Nanobody design against a Bacteroidota acylphosphatase

The target was an acylphosphatase from a Bacteroidota bacterium: MSNNIEKKHVKIIVSGKVQGVGFRYQTYQEAIKLGIFGYVKNQLDRTVLIEVEGDAYKVDIFIEWCKHGTSFSRVDNIKIVDLPIENLDKFVIR

The starting binder was a 114-residue nanobody: QVQLQESGGGLVQAGGSLRLSCAASGSISSSDFMGWYRQAPGKQREFVAISNEEWTDYAGSVKGRFTISRDNAKNTVYLQMNSLEPEDTAVYYCNVFHGAQNYWGQGTQVTVSA

Backbone model:
């Protein structure tokens, strides 16, 4: 059975200098490149909320990407919460 | 393959306006993101504005002064830059995200004198 790929679904809350610097767009790009699904949005407390679901290996790569931030942003902390698989099929910016 | 051609840069006095244009060749759709980044000498390239058919965003430093717009029939994105400040001086780069890849133009110089 070649289709038995482990899936992972997580919510990630990103703290730091992450709003107004293009971070949501870069998050979208990374998700598209990896082929994972969910969304990214700014929150009122100045954090960024990310939800991603996909092959577990790809989600783990994405989590490591989040920890490093980008040249335009500074990631101070991430908080990760596991979620049930929902079979999401697109990635959007909210 | 996408190729990008920027135009519209130049020298302007503080308080003035410029409009940048970027024409894309190749197949892109209205759902693909197009936008603008800039790089001042000795600094990192920074986000300015991005847009697709559903979503538009601006860097905090340009909000209210810059407006991104598109002509999808011509595969062209624009950046209207008003109330320019010397701190806006930079090379401005067009960006397209298509097929999970970023494409960049050659850049156009914007210089804002006091």
């Amino acid at each position: 059975m070649s289709n038995n790929i482990e899936k992972k679904h997580v919510k990630i809350i990103v703290s730091g200098k992450v709003q107004g610097v293009g971070f949501r767009y870069q998050t979208y790009q990374e998700a598209i490149k990896l082929g994972i699904f969910g969304y990214v949005k700014n929150q009122l407390d100045r954090t960024v909320l990310i939800e991603v679901e996909g092959d577990a290996y790809k989600v783990d790569i994405f989590i490591e990407w989040c920890k490093h931030g980008t040249s335009f942003s500074r990631v101070d902390n991430i908080k990760i919460v596991d979620l049930p698989i929902e079979n999401l099929d697109k990635f959007v910016i909210r | 393959q996408v190729q990008l051609q920027e135009s519209g840069g130049g020298l302007v006095q503080a308080g003035g306006s410029l409009r940048l244009s970027c024409a894309a060749s190749g197949s892109i759709s209205s759902s693909d993101f197009m936008g603008w980044y800039r790089q001042a000498p000795g600094k990192q390239r920074e986000f300015v504005a991005i847009s697709n058919e559903e979503w538009t965003d601006y860097a905090g430093s340009v909000k209210g002064r810059f407006t991104i717009s598109r002509d999808n029939a011509k595969n062209t994105v624009y950046l209207q830059m008003n109330s320019l400040e010397p701190e806006d001086t930079a090379v401005y780069y067009c960006n397209v995200f298509h097929g999970a890849q970023n494409y960049w133009g050659q850049g156009t110089q914007v210089t804002v004198s006091a």

The site on the target comprised the helical residues R24, Y25, Q26, Y28, Q29, I32 and K33, together with the loop residues G20, V21, G22, S71, F72, I93 and R94. The nanobody met it with all three CDR loops and part of its framework. Positions are numbered sequentially along each chain, without an antibody numbering scheme.

All structures and binding outcomes here were computed, and none was measured. Each candidate was made by swapping residues in the template, meaning the best design up to that point, and was compared with it. The first template was the starting nanobody.

Candidate 1. The swap was F to T at position 33, in CDR1, where the phenyl ring had packed against target Y25, Y28 and I93. It was predicted to weaken binding greatly, and the template was kept. The variant could not be placed on the target with confidence. Threonine is short and partly polar, so it probably could not fill the space between those tyrosines and the isoleucine.

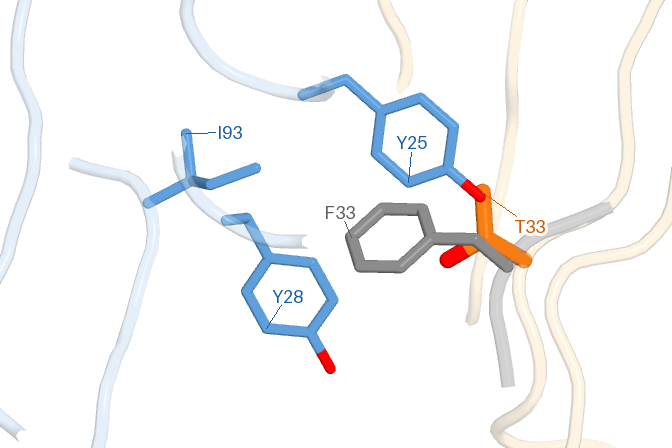
F to T at binder position 33 beside target Y25, Y28 and I93, with the old side chain gray, the new one orange and target residues blue. Dashes in these pictures mark polar contacts in a single prediction; the discussion ignores those that don't recur across predictions.

Candidate 2. Two CDR3 swaps were combined, F to L at position 97 and A to Y at position 100. F97 had lain against target Y25, Y28, Q29, I32 and K33, while A100 only grazed I32 and K33. Predicted affinity decreased sharply, and neither swap was retained. No reliable model of the complex emerged. Leucine may have covered the helix less well than a flat ring, or tyrosine may have crowded it, but the pairing left the cause open.

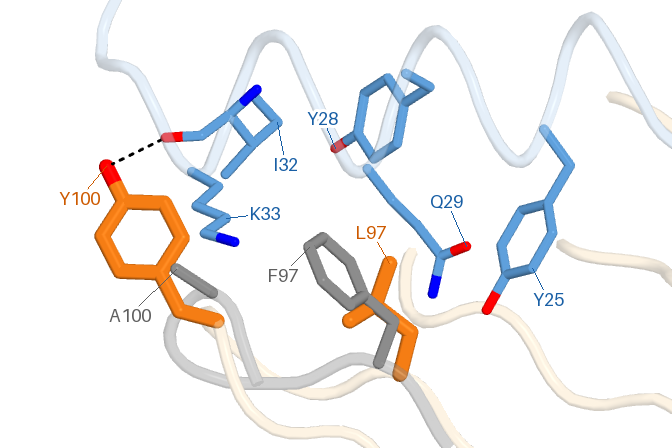
F to L at binder position 97 and A to Y at position 100, with target Y25, Y28, Q29, I32 and K33.

Candidate 3. This candidate carried W to F at position 55, in CDR2, and H to K at position 98, in CDR3. W55 had rested on target R24 and I93, and H98 had no lasting contact with the target. Predicted binding was improved, and the candidate became the template with both swaps. F55 kept the same partners, while K98 stayed clear of the target. A smaller ring may have fitted more comfortably against the arginine and isoleucine, but the contacts did not explain the gain, and neither swap could be credited alone.

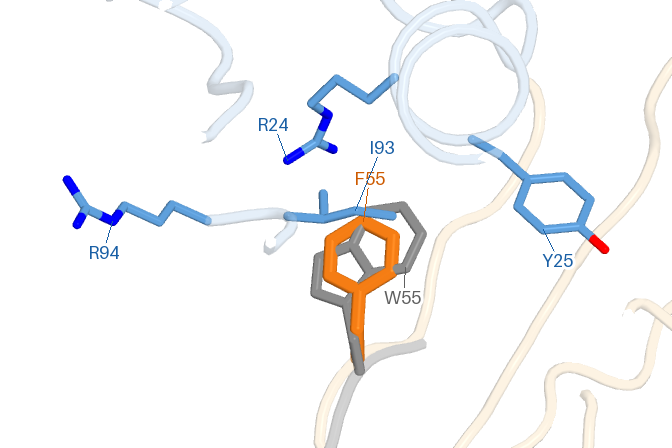
W to F at binder position 55, with target R24, Y25, I93 and R94.

Candidate 4. The swap was G to A at position 99, a CDR3 residue that did not consistently touch the target. Predicted binding was essentially unchanged, so the template kept its glycine. A99 also stayed out of the interface. The loop apparently had room for a methyl group here, but nothing for it to engage.

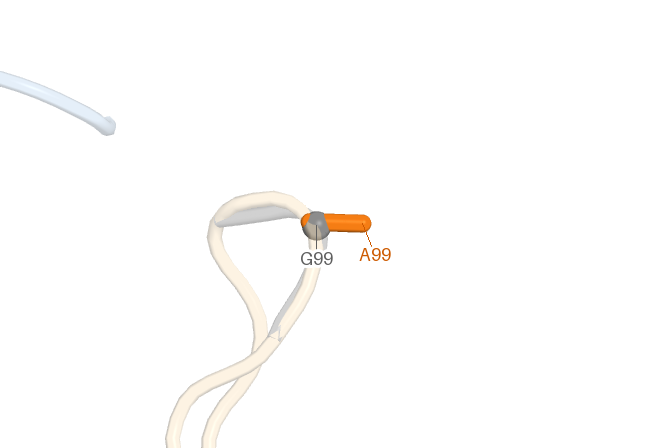
G to A at binder position 99, with no target residue near enough to be drawn.

Candidate 5. In CDR2, where isoleucine had packed against target Y25, the swap was I to Y at position 50. The result was a poorer predicted binder and was set aside. Y50 still touched Y25 and also reached target I93. Elsewhere, binder F55 gained a contact with target R94, while framework Q44 lost its contact with target S71. The bulkier side chain may have tilted the nanobody, drawing one edge closer at the expense of the other.

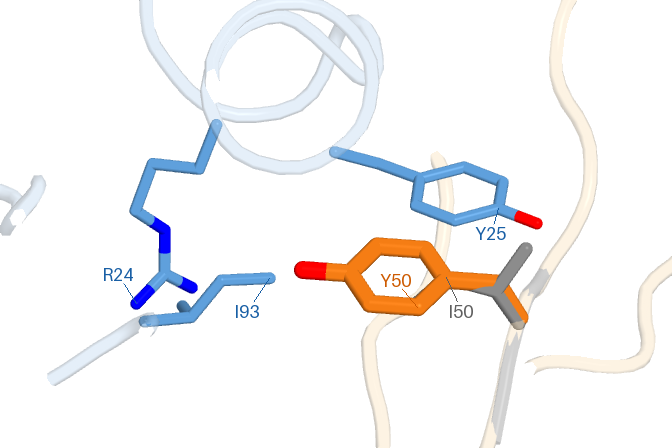
I to Y at binder position 50, with target R24, Y25 and I93.

Candidate 6. The swap was N to D at position 102, in CDR3, where the asparagine had formed a hydrogen bond with target Q29. It was predicted to be severely damaging and was dropped. The binding orientation became uncertain. Aspartate has nearly the same shape as asparagine, but it is charged and cannot donate a hydrogen bond. The neutral amide therefore seemed important here, even with the positive target K33 nearby.

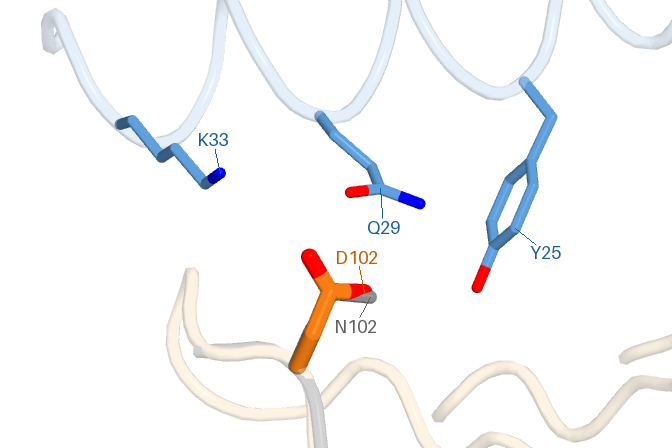
N to D at binder position 102, laid onto the template's pose, with target Y25, Q29 and K33.

Candidate 7. Another CDR3 asparagine, hydrogen-bonded to target Y25, was changed by the swap N to F at position 95. Predicted binding was greatly reduced, leaving the template as it was. There was no dependable complex to inspect. Phenylalanine cannot make that hydrogen bond, and its ring probably competed for space around a tyrosine already enclosed by binder F33, Y37, I50 and F97.

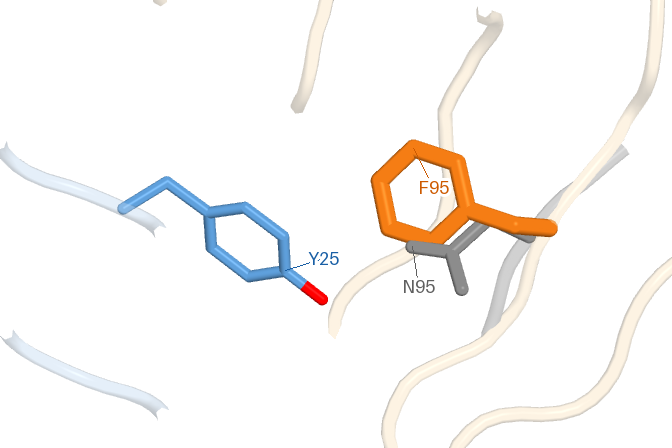
N to F at binder position 95, with target Y25.

Candidate 8. The swaps were A to P at position 59, in CDR2, and F to L at position 97. A59 had brushed target G20, and F97 in this template packed against target Y25, Y28, Q29 and I32. Together they were predicted to weaken binding drastically, and both were discarded. The nanobody had no well-defined placement. L97 was shared with candidate 2, which cast suspicion on it without isolating it. Proline might also have distorted the backbone beside binder G60, which formed a main-chain hydrogen bond with target G20.

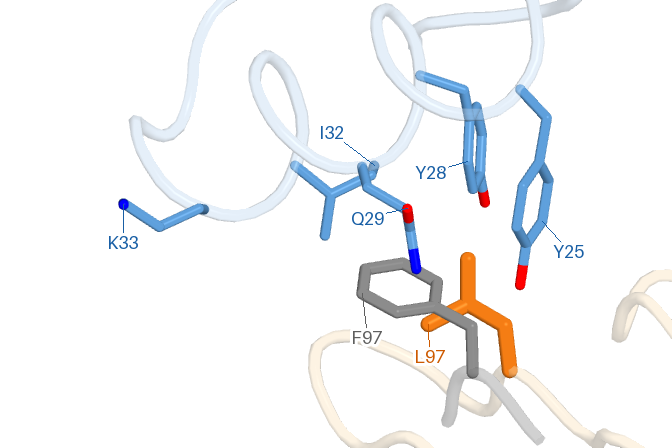
F to L at binder position 97, with target Y25, Y28, Q29, I32 and K33.

Candidate 9. The swap was Y to I at position 58, a CDR2 residue in only marginal contact with target G20. Predicted affinity increased, and this candidate became the template, now carrying F55, I58 and K98. I58 made no persistent contact with the target, so direct interactions did not account for the result. One possibility was an indirect effect on the neighboring D57 and G60, both of which engaged the target.

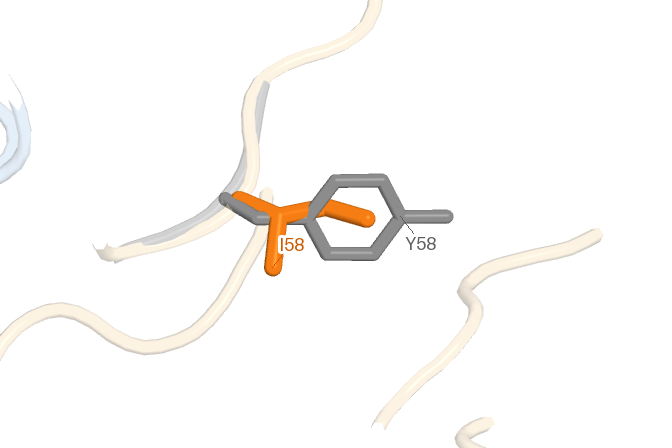
Y to I at binder position 58, with no target residue within drawing range.

Candidate 10. This candidate combined F to L at position 55 with N to D at position 95. F55 had packed against target R24 and I93, and N95 had hydrogen-bonded to target Y25. Predicted binding was reduced, and the template stood. L55 held on to I93 but lost R24. D95 kept the bond to Y25, and binder N102 gained a hydrogen bond to target K33. Leucine lacks the aromatic face that can lie against an arginine, and aspartate may have brought charge into a sheltered spot. Either could have been responsible.

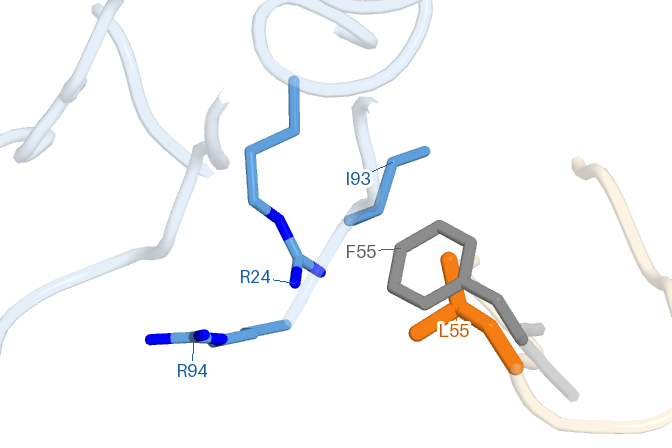
F to L at binder position 55, with target R24, I93 and R94.

Candidate 11. The swaps, both in CDR3, were A to E at position 100 and N to Y at position 102. In this template A100 sat against target K33, and N102 was hydrogen-bonded to target Q29. The candidate was a far poorer predicted binder and was not carried forward. Its position on the target was unresolved, so there was no evidence of a salt bridge between E100 and K33. Losing the amide at 102 was a plausible cause, given candidate 6, although glutamate could have contributed.

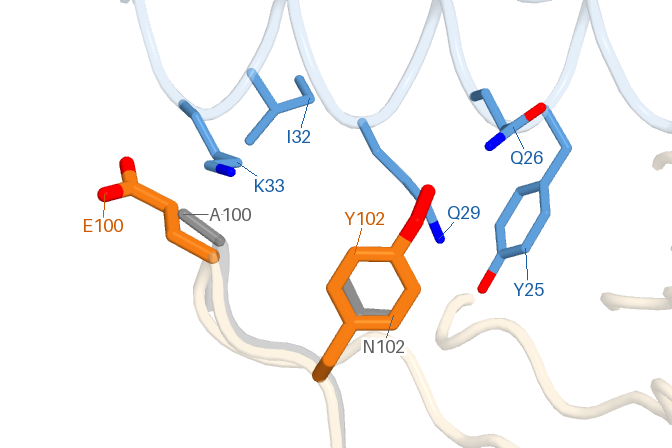
A to E at binder position 100 and N to Y at position 102, with target Y25, Q26, Q29, I32 and K33.

Candidate 12. Two phenylalanines were replaced, through F to H at position 33 and F to Y at position 97. Both had packed against target Y25 and Y28, with F33 also reaching I93, and F97 reaching Q29 and I32. Predicted affinity decreased steeply, and the phenylalanines were retained. Modelling gave no trustworthy arrangement of the two proteins. Both replacements were aromatic but more polar, which suggested that at least one of these positions needed a nonpolar ring.

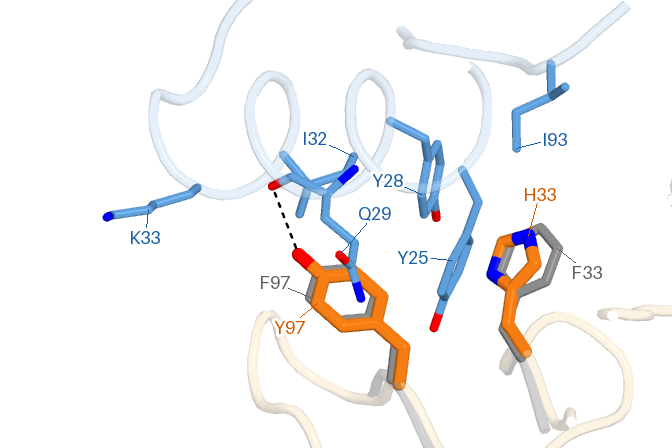
F to H at binder position 33 and F to Y at position 97, with target Y25, Y28, Q29, I32, K33 and I93.

Candidate 13. Here N to L at position 95 accompanied F to K at position 97. N95 had supplied a hydrogen bond to target Y25, and F97 had covered the target helix from Y25 to I32. The pair was predicted to be highly damaging, and the template did not change. No convincing binding mode remained. Leucine removed a polar partner for Y25, while lysine put a charge where a nonpolar ring had been, and their effects could not be separated.

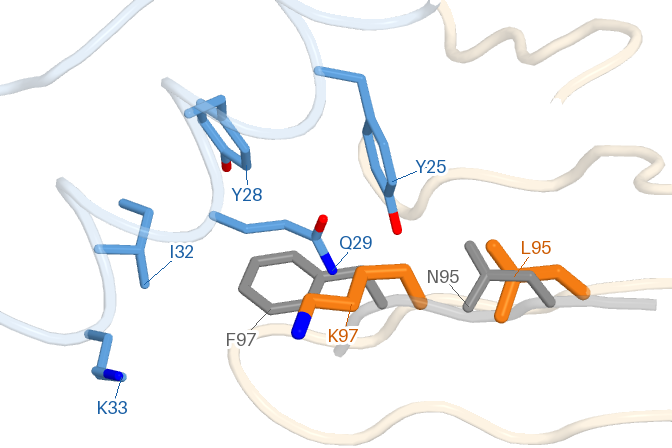
N to L at binder position 95 and F to K at position 97, with target Y25, Y28, Q29, I32 and K33.

Candidate 14. The swap F to K at position 97 was made alone, removing the ring that lay on target Y25, Y28, Q29 and I32. Predicted binding was greatly reduced, and F97 stayed. The complex again could not be modelled reliably, so this swap was sufficient for a loss like that of candidate 13. A flexible, positively charged chain was probably ill suited to a largely nonpolar patch bordered by target K33.

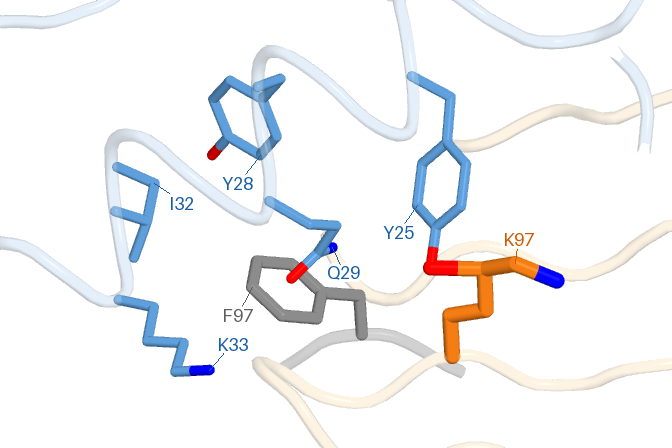
F to K at binder position 97, with target Y25, Y28, Q29, I32 and K33.

Candidate 15. The swap was F to M at position 33, whose ring had bridged target Y25, Y28 and I93. It was predicted to weaken binding and was not adopted. M33 still packed against both tyrosines but no longer reached I93. The loss was milder than with threonine on the earlier template. A long nonpolar chain apparently did part of the job, while the breadth of a phenyl ring did it more fully.

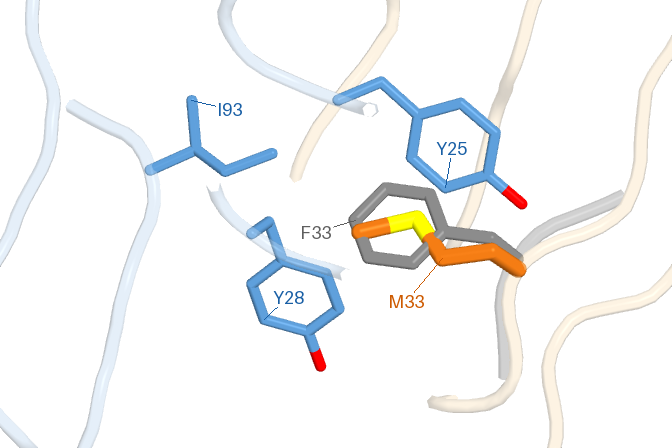
F to M at binder position 33, with target Y25, Y28 and I93.

Candidate 16. The swaps were D to E at position 57, in CDR2, and N to K at position 102. D57 had formed a salt bridge with target R24, and N102 a hydrogen bond with target Q29. Predicted affinity decreased substantially, and neither swap was kept. The variant had no clear position on the target. Glutamate preserved the charge but may have been too long, while lysine removed the amide and could have been repelled by target K33. Because every variant at 102 had fared poorly, this said little about E57 itself.

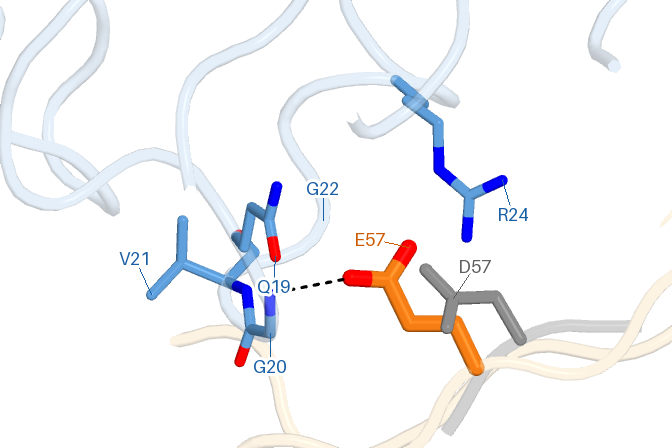
D to E at binder position 57, with target Q19, G20, V21, G22 and R24.

The best design overall was candidate 9: QVQLQESGGGLVQAGGSLRLSCAASGSISSSDFMGWYRQAPGKQREFVAISNEEFTDIAGSVKGRFTISRDNAKNTVYLQMNSLEPEDTAVYYCNVFKGAQNYWGQGTQVTVSA

It differed from the start by W to F at position 55, Y to I at position 58 and H to K at position 98. It was a far better predicted binder than the starting nanobody, and its interface was modelled with confidence.

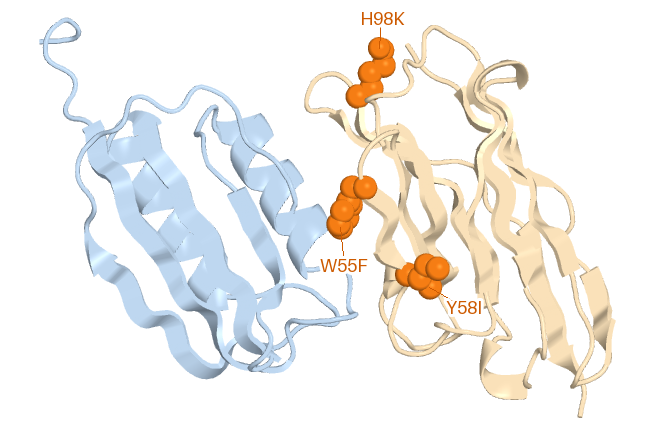
The final complex, with the target pale blue, the binder pale orange and the side chains that differ from the start as orange spheres.

The predictions favored a binder built around target Y25 and its helix. Binder F33 and F97 supplied nonpolar rings against Y25 and Y28, extending to target I93 and I32 respectively. Position 50 did better with isoleucine than with the larger tyrosine. Small neutral amides were preferred at 95 and 102, hydrogen-bonding to target Y25 and Q29. At target R24, the best design paired an aromatic ring at binder position 55 with a salt bridge from D57, although neither position was varied alone.

The framework completed the interface, with binder Y37 on target Y25, F47 on V21, G22 and Y25, Q44 on S71, E46 on F72, and the G60 backbone bonded to G20. These positions were never swapped, so their preferences remained untested.

The predictions argued against smaller or more polar side chains at binder position 33, lysine at 97, bulky rings at 50 or 95, and an acidic residue at 102. They favored keeping the central contacts intact and varying the periphery, where isoleucine at 58 was predicted to be advantageous and alanine at 99 to be tolerated.